# Substitutions in a minibinder against antibiotic biosynthesis monooxygenase

The target was antibiotic biosynthesis monooxygenase from Pseudomonadaceae.

Target sequence: MLTKLAFFTARPGQSGALGQRLLALVGPTRQEPGCVRYDIYQSGDSVEGWLVYEDWHSSEAFDGHLQTPYVQAFMTELDTFCSEVPEVHTFERRA

Starting binder sequence: MTVRAALERLKRDYEEYRRAGVNDANVVRRIARAAIRDLEEAGADPETISRVRRALLRWQFQFYFTFELSLRALEEMIEILERALQ

All structures and binding outcomes below were predicted by computation, and none was measured.

## Binder helix 2 and the target strand

The sequence containing R29M was predicted to bind the target far more loosely than the starting design, which remained the current lead. In binder helix 2, R29 had hydrogen-bonded to the backbone of target V88 and to target H89, against which it also rested. Methionine is long and flexible but cannot donate such bonds, a likely reason for the loss. The candidate could not be placed reliably on the target, so its own contacts were unknown.

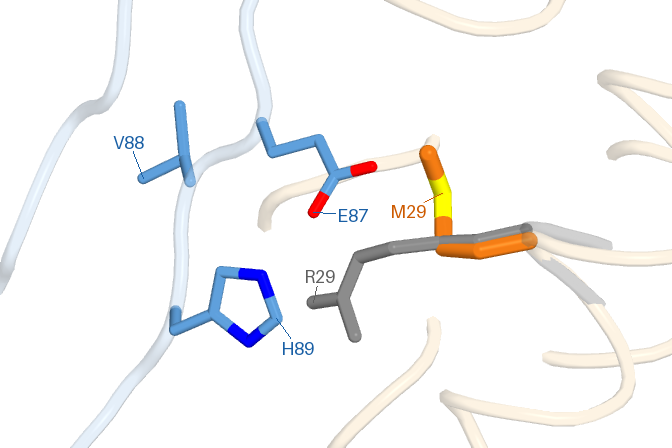
R29M laid onto the earlier design's pose, with the old side chain in gray, the new one in orange and target E87, V88 and H89 in blue. The close-ups each come from a single predicted structure, whose polar contacts are dashed; a bond that most other predictions lack is treated as absent in the text.

Introducing R33D into the binder decreased its predicted affinity for the target, and the substitution was dropped. One turn along helix 2, R33 had formed salt bridges with target E84 and E87. No dependable binding arrangement emerged for D33, but a short, negative side chain would plausibly be repelled by those glutamates.

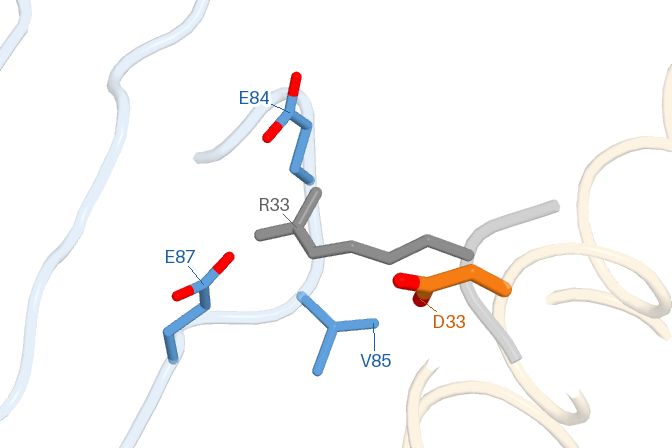
R33D with target E84, V85 and E87.

## The hydrophobic patch and the interface margins

The computed verdict on F61L was greatly improved binding, and this candidate became the current lead. At the end of binder helix 3, F61 had sat against a hydrophobic patch formed by target F62, L66, M75 and V88. L61 kept these contacts except M75, and the backbone of binder Q60 gained a hydrogen bond to target K4. Binder L57 lost touch with target V85, as did binder F63 with target S58. The smaller leucine may have let the helix end settle more comfortably while still covering the patch.

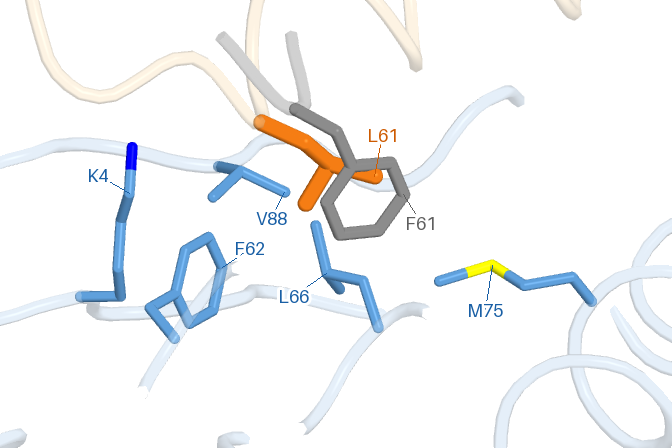
F61L with target K4, F62, L66, M75 and V88.

The sequence containing N26D was modelled as binding about as tightly as the current lead and was not carried forward. Asparagine and aspartate alike only grazed target H89 from helix 2, suggesting that this position was too peripheral for the added charge to matter. Binder F63 picked up a contact with target F62, without evident benefit.

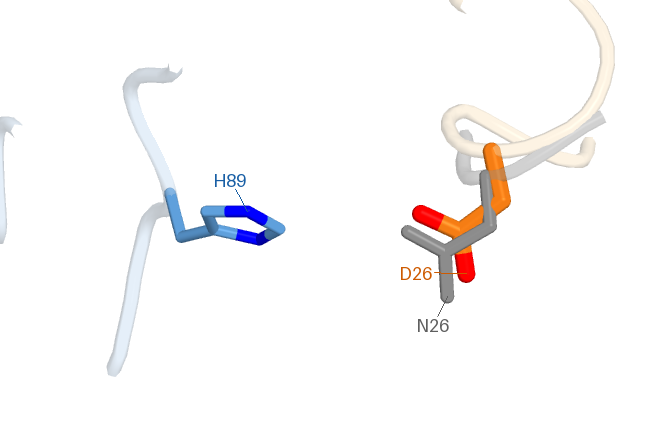
N26D with target H89.

Introducing R58M+F63P into the binder increased its predicted affinity, and both substitutions joined the current lead. Position 58 in helix 3 made no consistent target contact before or after. In the following loop, binder F63 had lain against target L2 and S59, whereas P63 touched only S59; binder L61 also lost target F62. These contacts did not explain the gain. Proline may have stiffened the loop in a useful shape, but neither substitution was tested alone.

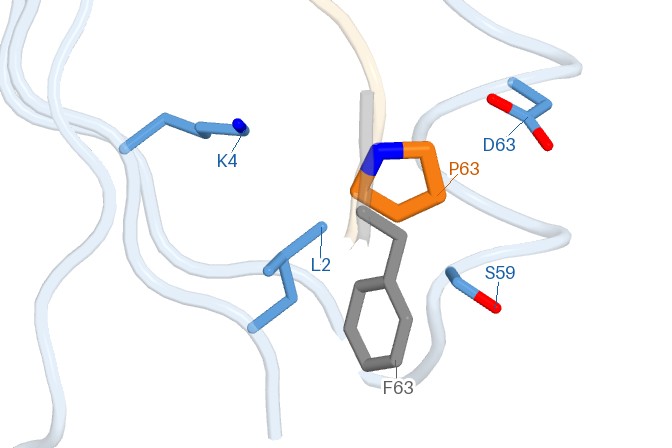
F63P with target L2, K4, S59 and D63.

## Binder helix 3 along target V85 to V88

The verdict on L56Y+Q60L was reduced predicted binding, so the current lead stood. Binder Y56 touched target V85 as leucine had. Binder Q60 had hydrogen-bonded to the backbone of target P86 and V88. L60 lost those bonds and the contact with target E87, while keeping its packing against V88 and its own backbone bond to target K4.

Elsewhere, binder P63 and Y64 gained contacts with target D63 and T90, respectively, and binder R29 parted from target E87. Removal of the glutamine amide seemed the likelier cause of the decline, although a cost from the tyrosine could not be excluded.

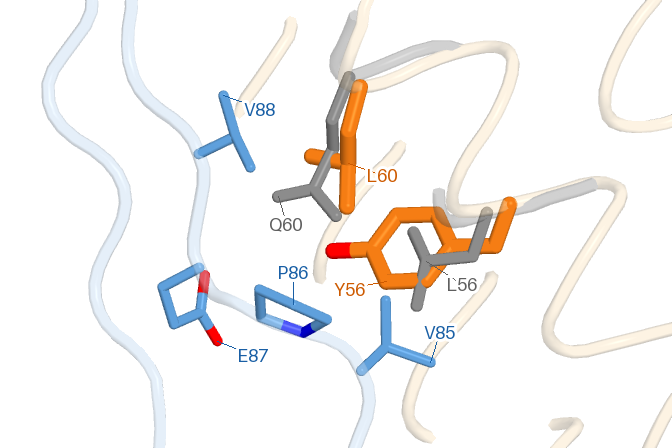
L56Y+Q60L with target V85, P86, E87 and V88.

The sequence containing L56R+L61S was predicted to bind much more loosely and was set aside. Binder R56 stayed against target V85 and added a salt bridge with target E87. Binder L61 had covered target L66, M75 and V88, but S61 reached only L66. Binder Q60 also lost its hydrogen bonds with target K4 and V88, and binder R29 its contact with E87. A small, polar serine probably left the hydrophobic patch poorly filled, though its effect was not separated from that of the arginine.

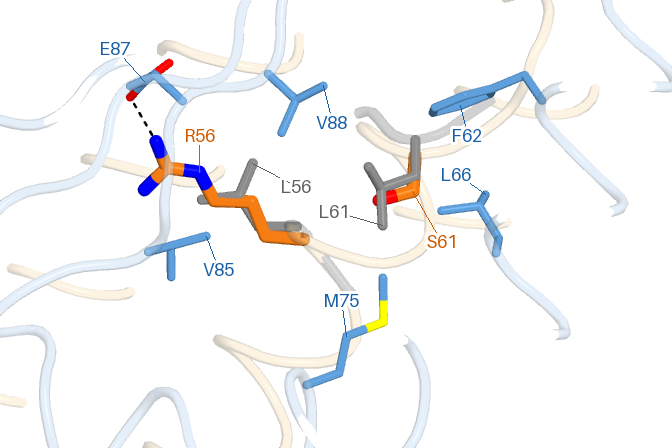
L56R+L61S with target F62, L66, M75, V85, E87 and V88.

Introducing I36V+L56F left the binder's computed affinity essentially unchanged, and neither substitution was kept. In helix 2, I36 had only brushed target V85, and the shorter valine had no lasting contact. Binder F56 took over leucine's packing against V85, suggesting room for a larger nonpolar group. New hydrogen bonds from binder R29 to target H89 and from the binder P63 backbone to target T90 brought no net gain, nor did contact between binder M58 and target M75.

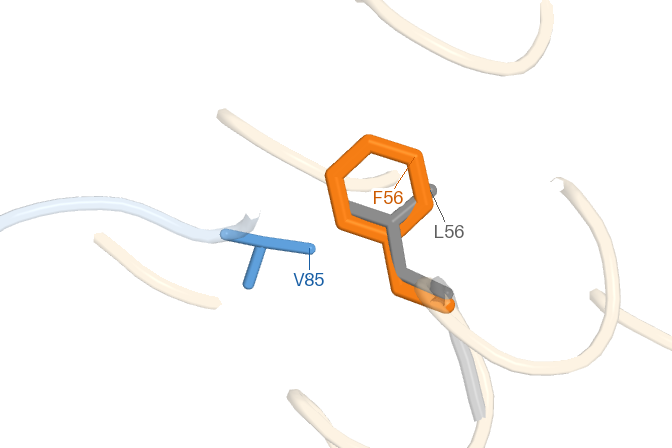
L56F with target V85.

The modelled verdict on Q60K was sharply reduced binding, and the current lead retained glutamine. Binder K60 still hydrogen-bonded to the backbone of target P86, lay against target V85 and V88, and formed a salt bridge with target E87. However, the hydrogen bonds with target K4 and the V88 backbone disappeared. Binder R29 traded its E87 contact for a bond to target H89, while binder P63 and Y64 reached target T90. An amide can both donate and accept hydrogen bonds, whereas lysine's side chain only donates, so matching the target backbone appeared to matter more than complementing its charge.

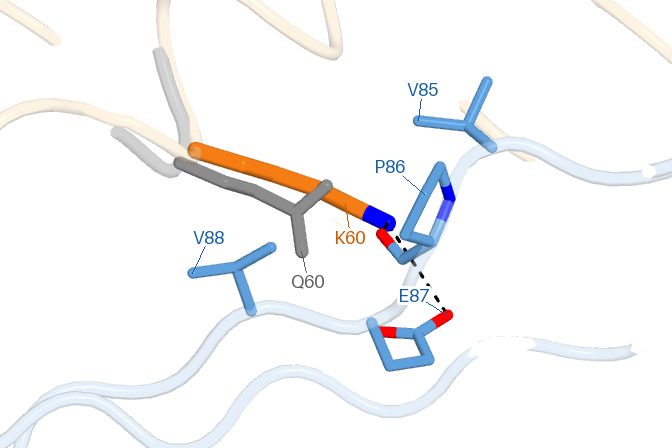
Q60K with target V85, P86, E87 and V88.

## The charged side chains of binder helix 2

The sequence containing R29E was expected to bind more loosely than the current lead and was discarded. Binder R29 had lain along target E87 and H89 and bonded to the backbone of target V88. E29 lost these contacts and put a negative charge near E87. Binder R33 also lost its salbridge-forming position at E87, though it gained a bond to the backbone of target P86. As with methionine, the missing positive hydrogen-bond donor was a plausible cause, here accompanied by repulsion.

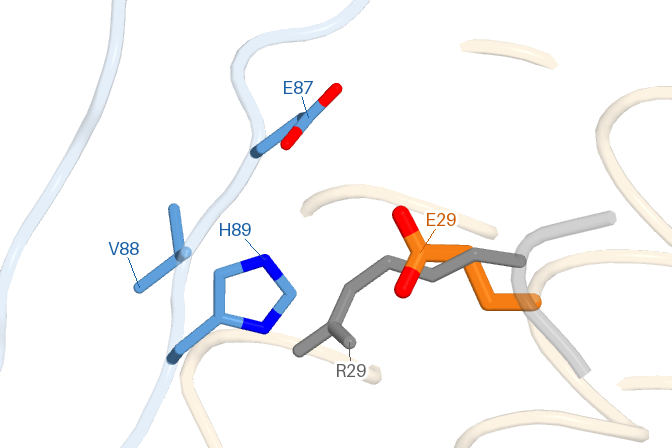
R29E with target E87, V88 and H89.

Introducing D38E into the binder left its predicted affinity about the same, and D38 was retained. Neither residue engaged the target in any sustained way, so lengthening the side chain while preserving its charge presumably changed little at the interface.

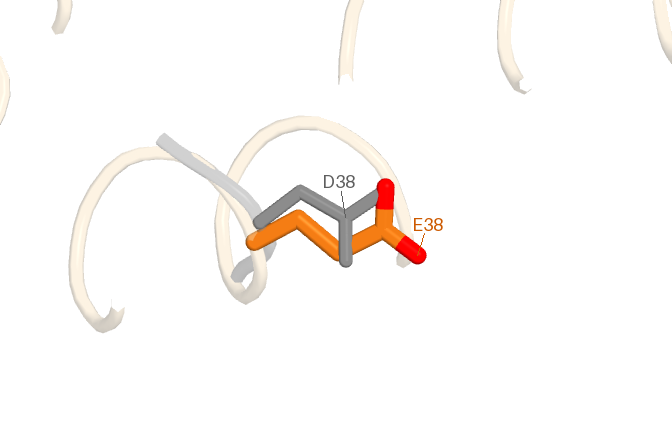
D38E, with no target residue near enough to be drawn.

The computed verdict on R29K was roughly unchanged binding, and arginine stayed in the current lead. Binder K29 preserved the hydrogen bond to the backbone of target V88 and the packing against target E87, with which it also formed a salt bridge. Contact with target H89 was lost, and binder R33 gained a bond to the backbone of target P86. Set beside methionine and glutamate, lysine suggested that a long, positive donor was what this position needed.

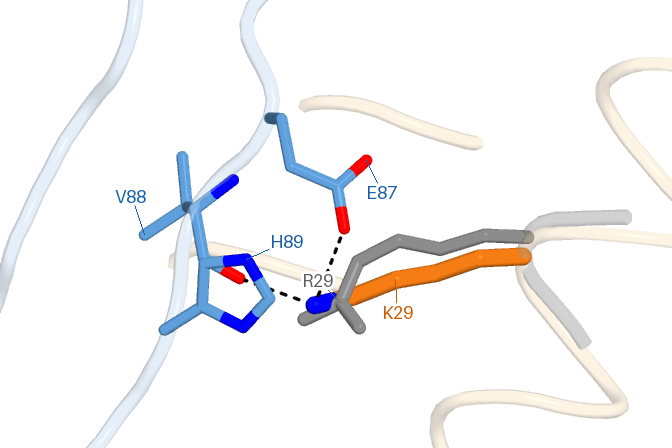
R29K with target E87, V88 and H89.

## The binder loop after helix 3

The sequence containing Q62T was predicted to bind with much the same tightness and was not adopted. Binder residue 62 hydrogen-bonded to target K4 through its backbone in both versions, which probably explained the indifference to its side chain. An added bond from the binder P63 backbone to K4 made no clear difference.

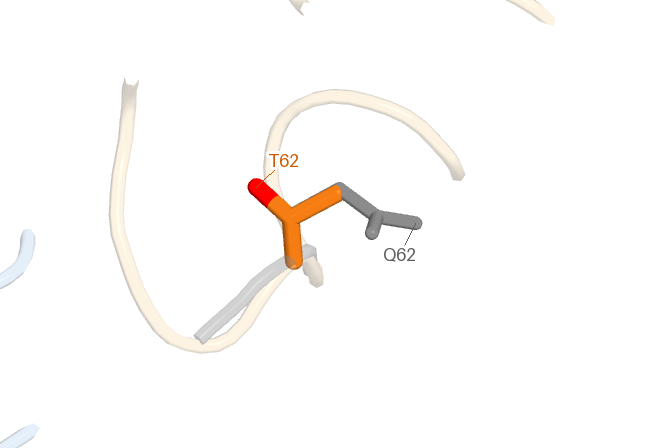
Q62T, with no target residue close enough to appear.

Introducing F65Q into the binder increased its modelled affinity, making this candidate the current lead. Binder F65 had only skimmed target K4, V88 and T90, whereas Q65 hydrogen-bonded to T90. Neighbouring loop residues also engaged: binder P63 gained a backbone bond to K4 and contact with target D63, and binder Y64 settled against T90. A polar amide seemed to suit the threonine better than a loosely placed aromatic ring, and may have helped seat the loop.

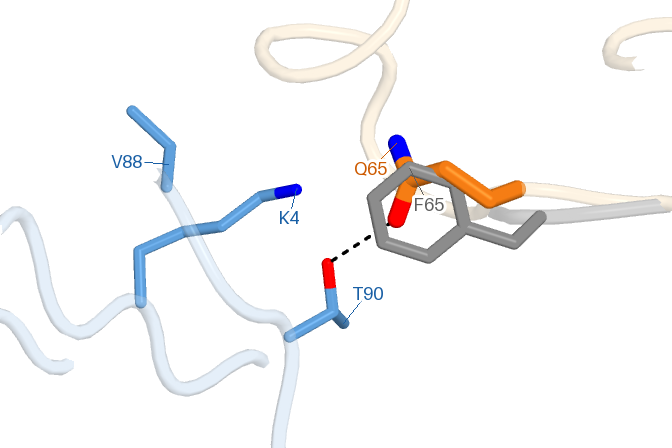
F65Q with target K4, V88 and T90.

## Where both binder helices meet the target strand

The verdict on R29H+L56Q was greatly reduced predicted binding, and the current lead was kept. Binder H29 still touched target H89 but lost arginine's contact with target E87 and its bond to the target V88 backbone. Binder Q56 remained against target V85, and binder R53 no longer sat near the like charge of target R11. Histidine, shorter and mostly neutral, probably could not do the job of arginine or lysine, although the polar residue at 56 may have contributed.

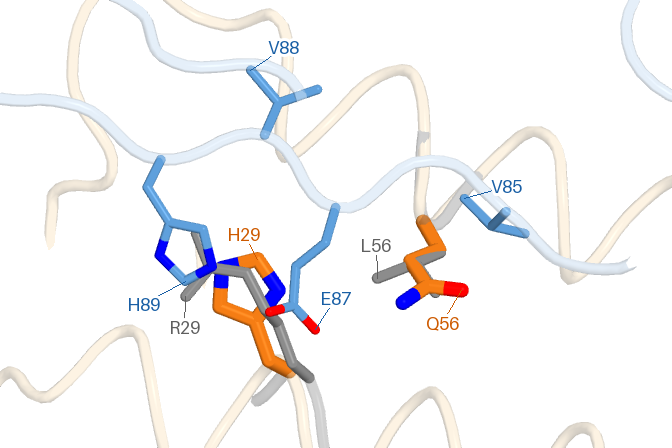
R29H+L56Q with target V85, E87, V88 and H89.

The sequence containing Q60I was computed to bind far more loosely and was not kept. Binder I60 retained only packing against target V88, losing the hydrogen bonds with target K4, P86 and V88 and the contact with E87. Binder L61 also lost touch with V88. A new bond from binder R33 to the P86 backbone and contact between binder L57 and target L78 did not compensate. Every replacement tried at position 60 had lost the bond to the V88 backbone, supporting the inference that the amide anchored this helix.

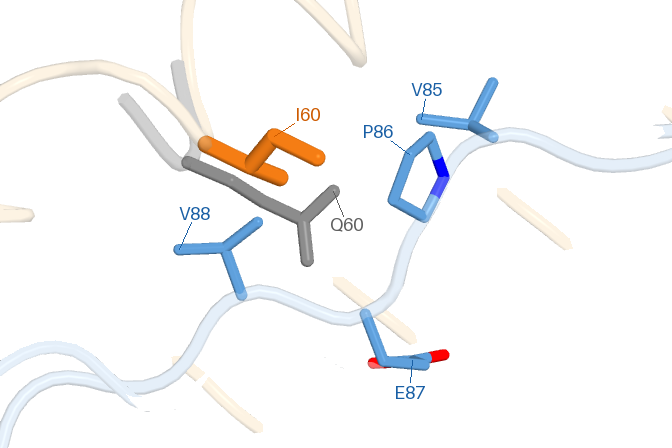
Q60I with target V85, P86, E87 and V88.

## The whole interface

The best design overall carried R58M+F61L+F63P+F65Q. It was predicted to bind far better than the starting design, and its interface was modelled with confidence.

Final binder sequence: MTVRAALERLKRDYEEYRRAGVNDANVVRRIARAAIRDLEEAGADPETISRVRRALLMWQLQPYQTFELSLRALEEMIEILERALQ

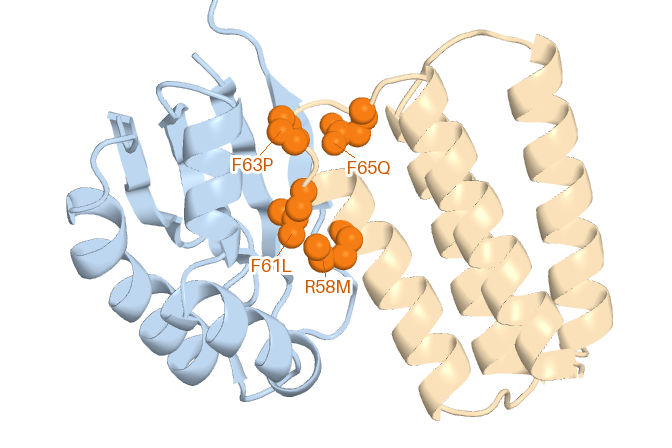
The whole final complex, with the target in pale blue, the binder in pale orange and the side chains that differ from the start as orange spheres.

The predictions favored a binder that hydrogen-bonds to the target backbone at P86 and V88 and complements the acidic side chains nearby. That meant glutamine at binder position 60, arginine or lysine at 29, and arginine over aspartate at 33. For the hydrophobic patch around target L66, M75 and V88, they preferred leucine to phenylalanine at binder position 61. In the binder loop, they favored glutamine at 65 facing target T90, while binder M58 and P63 were supported only as a pair.

Binder positions 26, 38 and 62 tolerated the substitutions tried, as did 36 and 56 when changed together to valine and phenylalanine. The predictions argued against acidic residues at binder 29 or 33, side chains at 29 that cannot bond to the target backbone, and nonpolar or positive replacements for the amide at 60. On the evidence of a paired substitution, a small polar residue at 61 was also best avoided.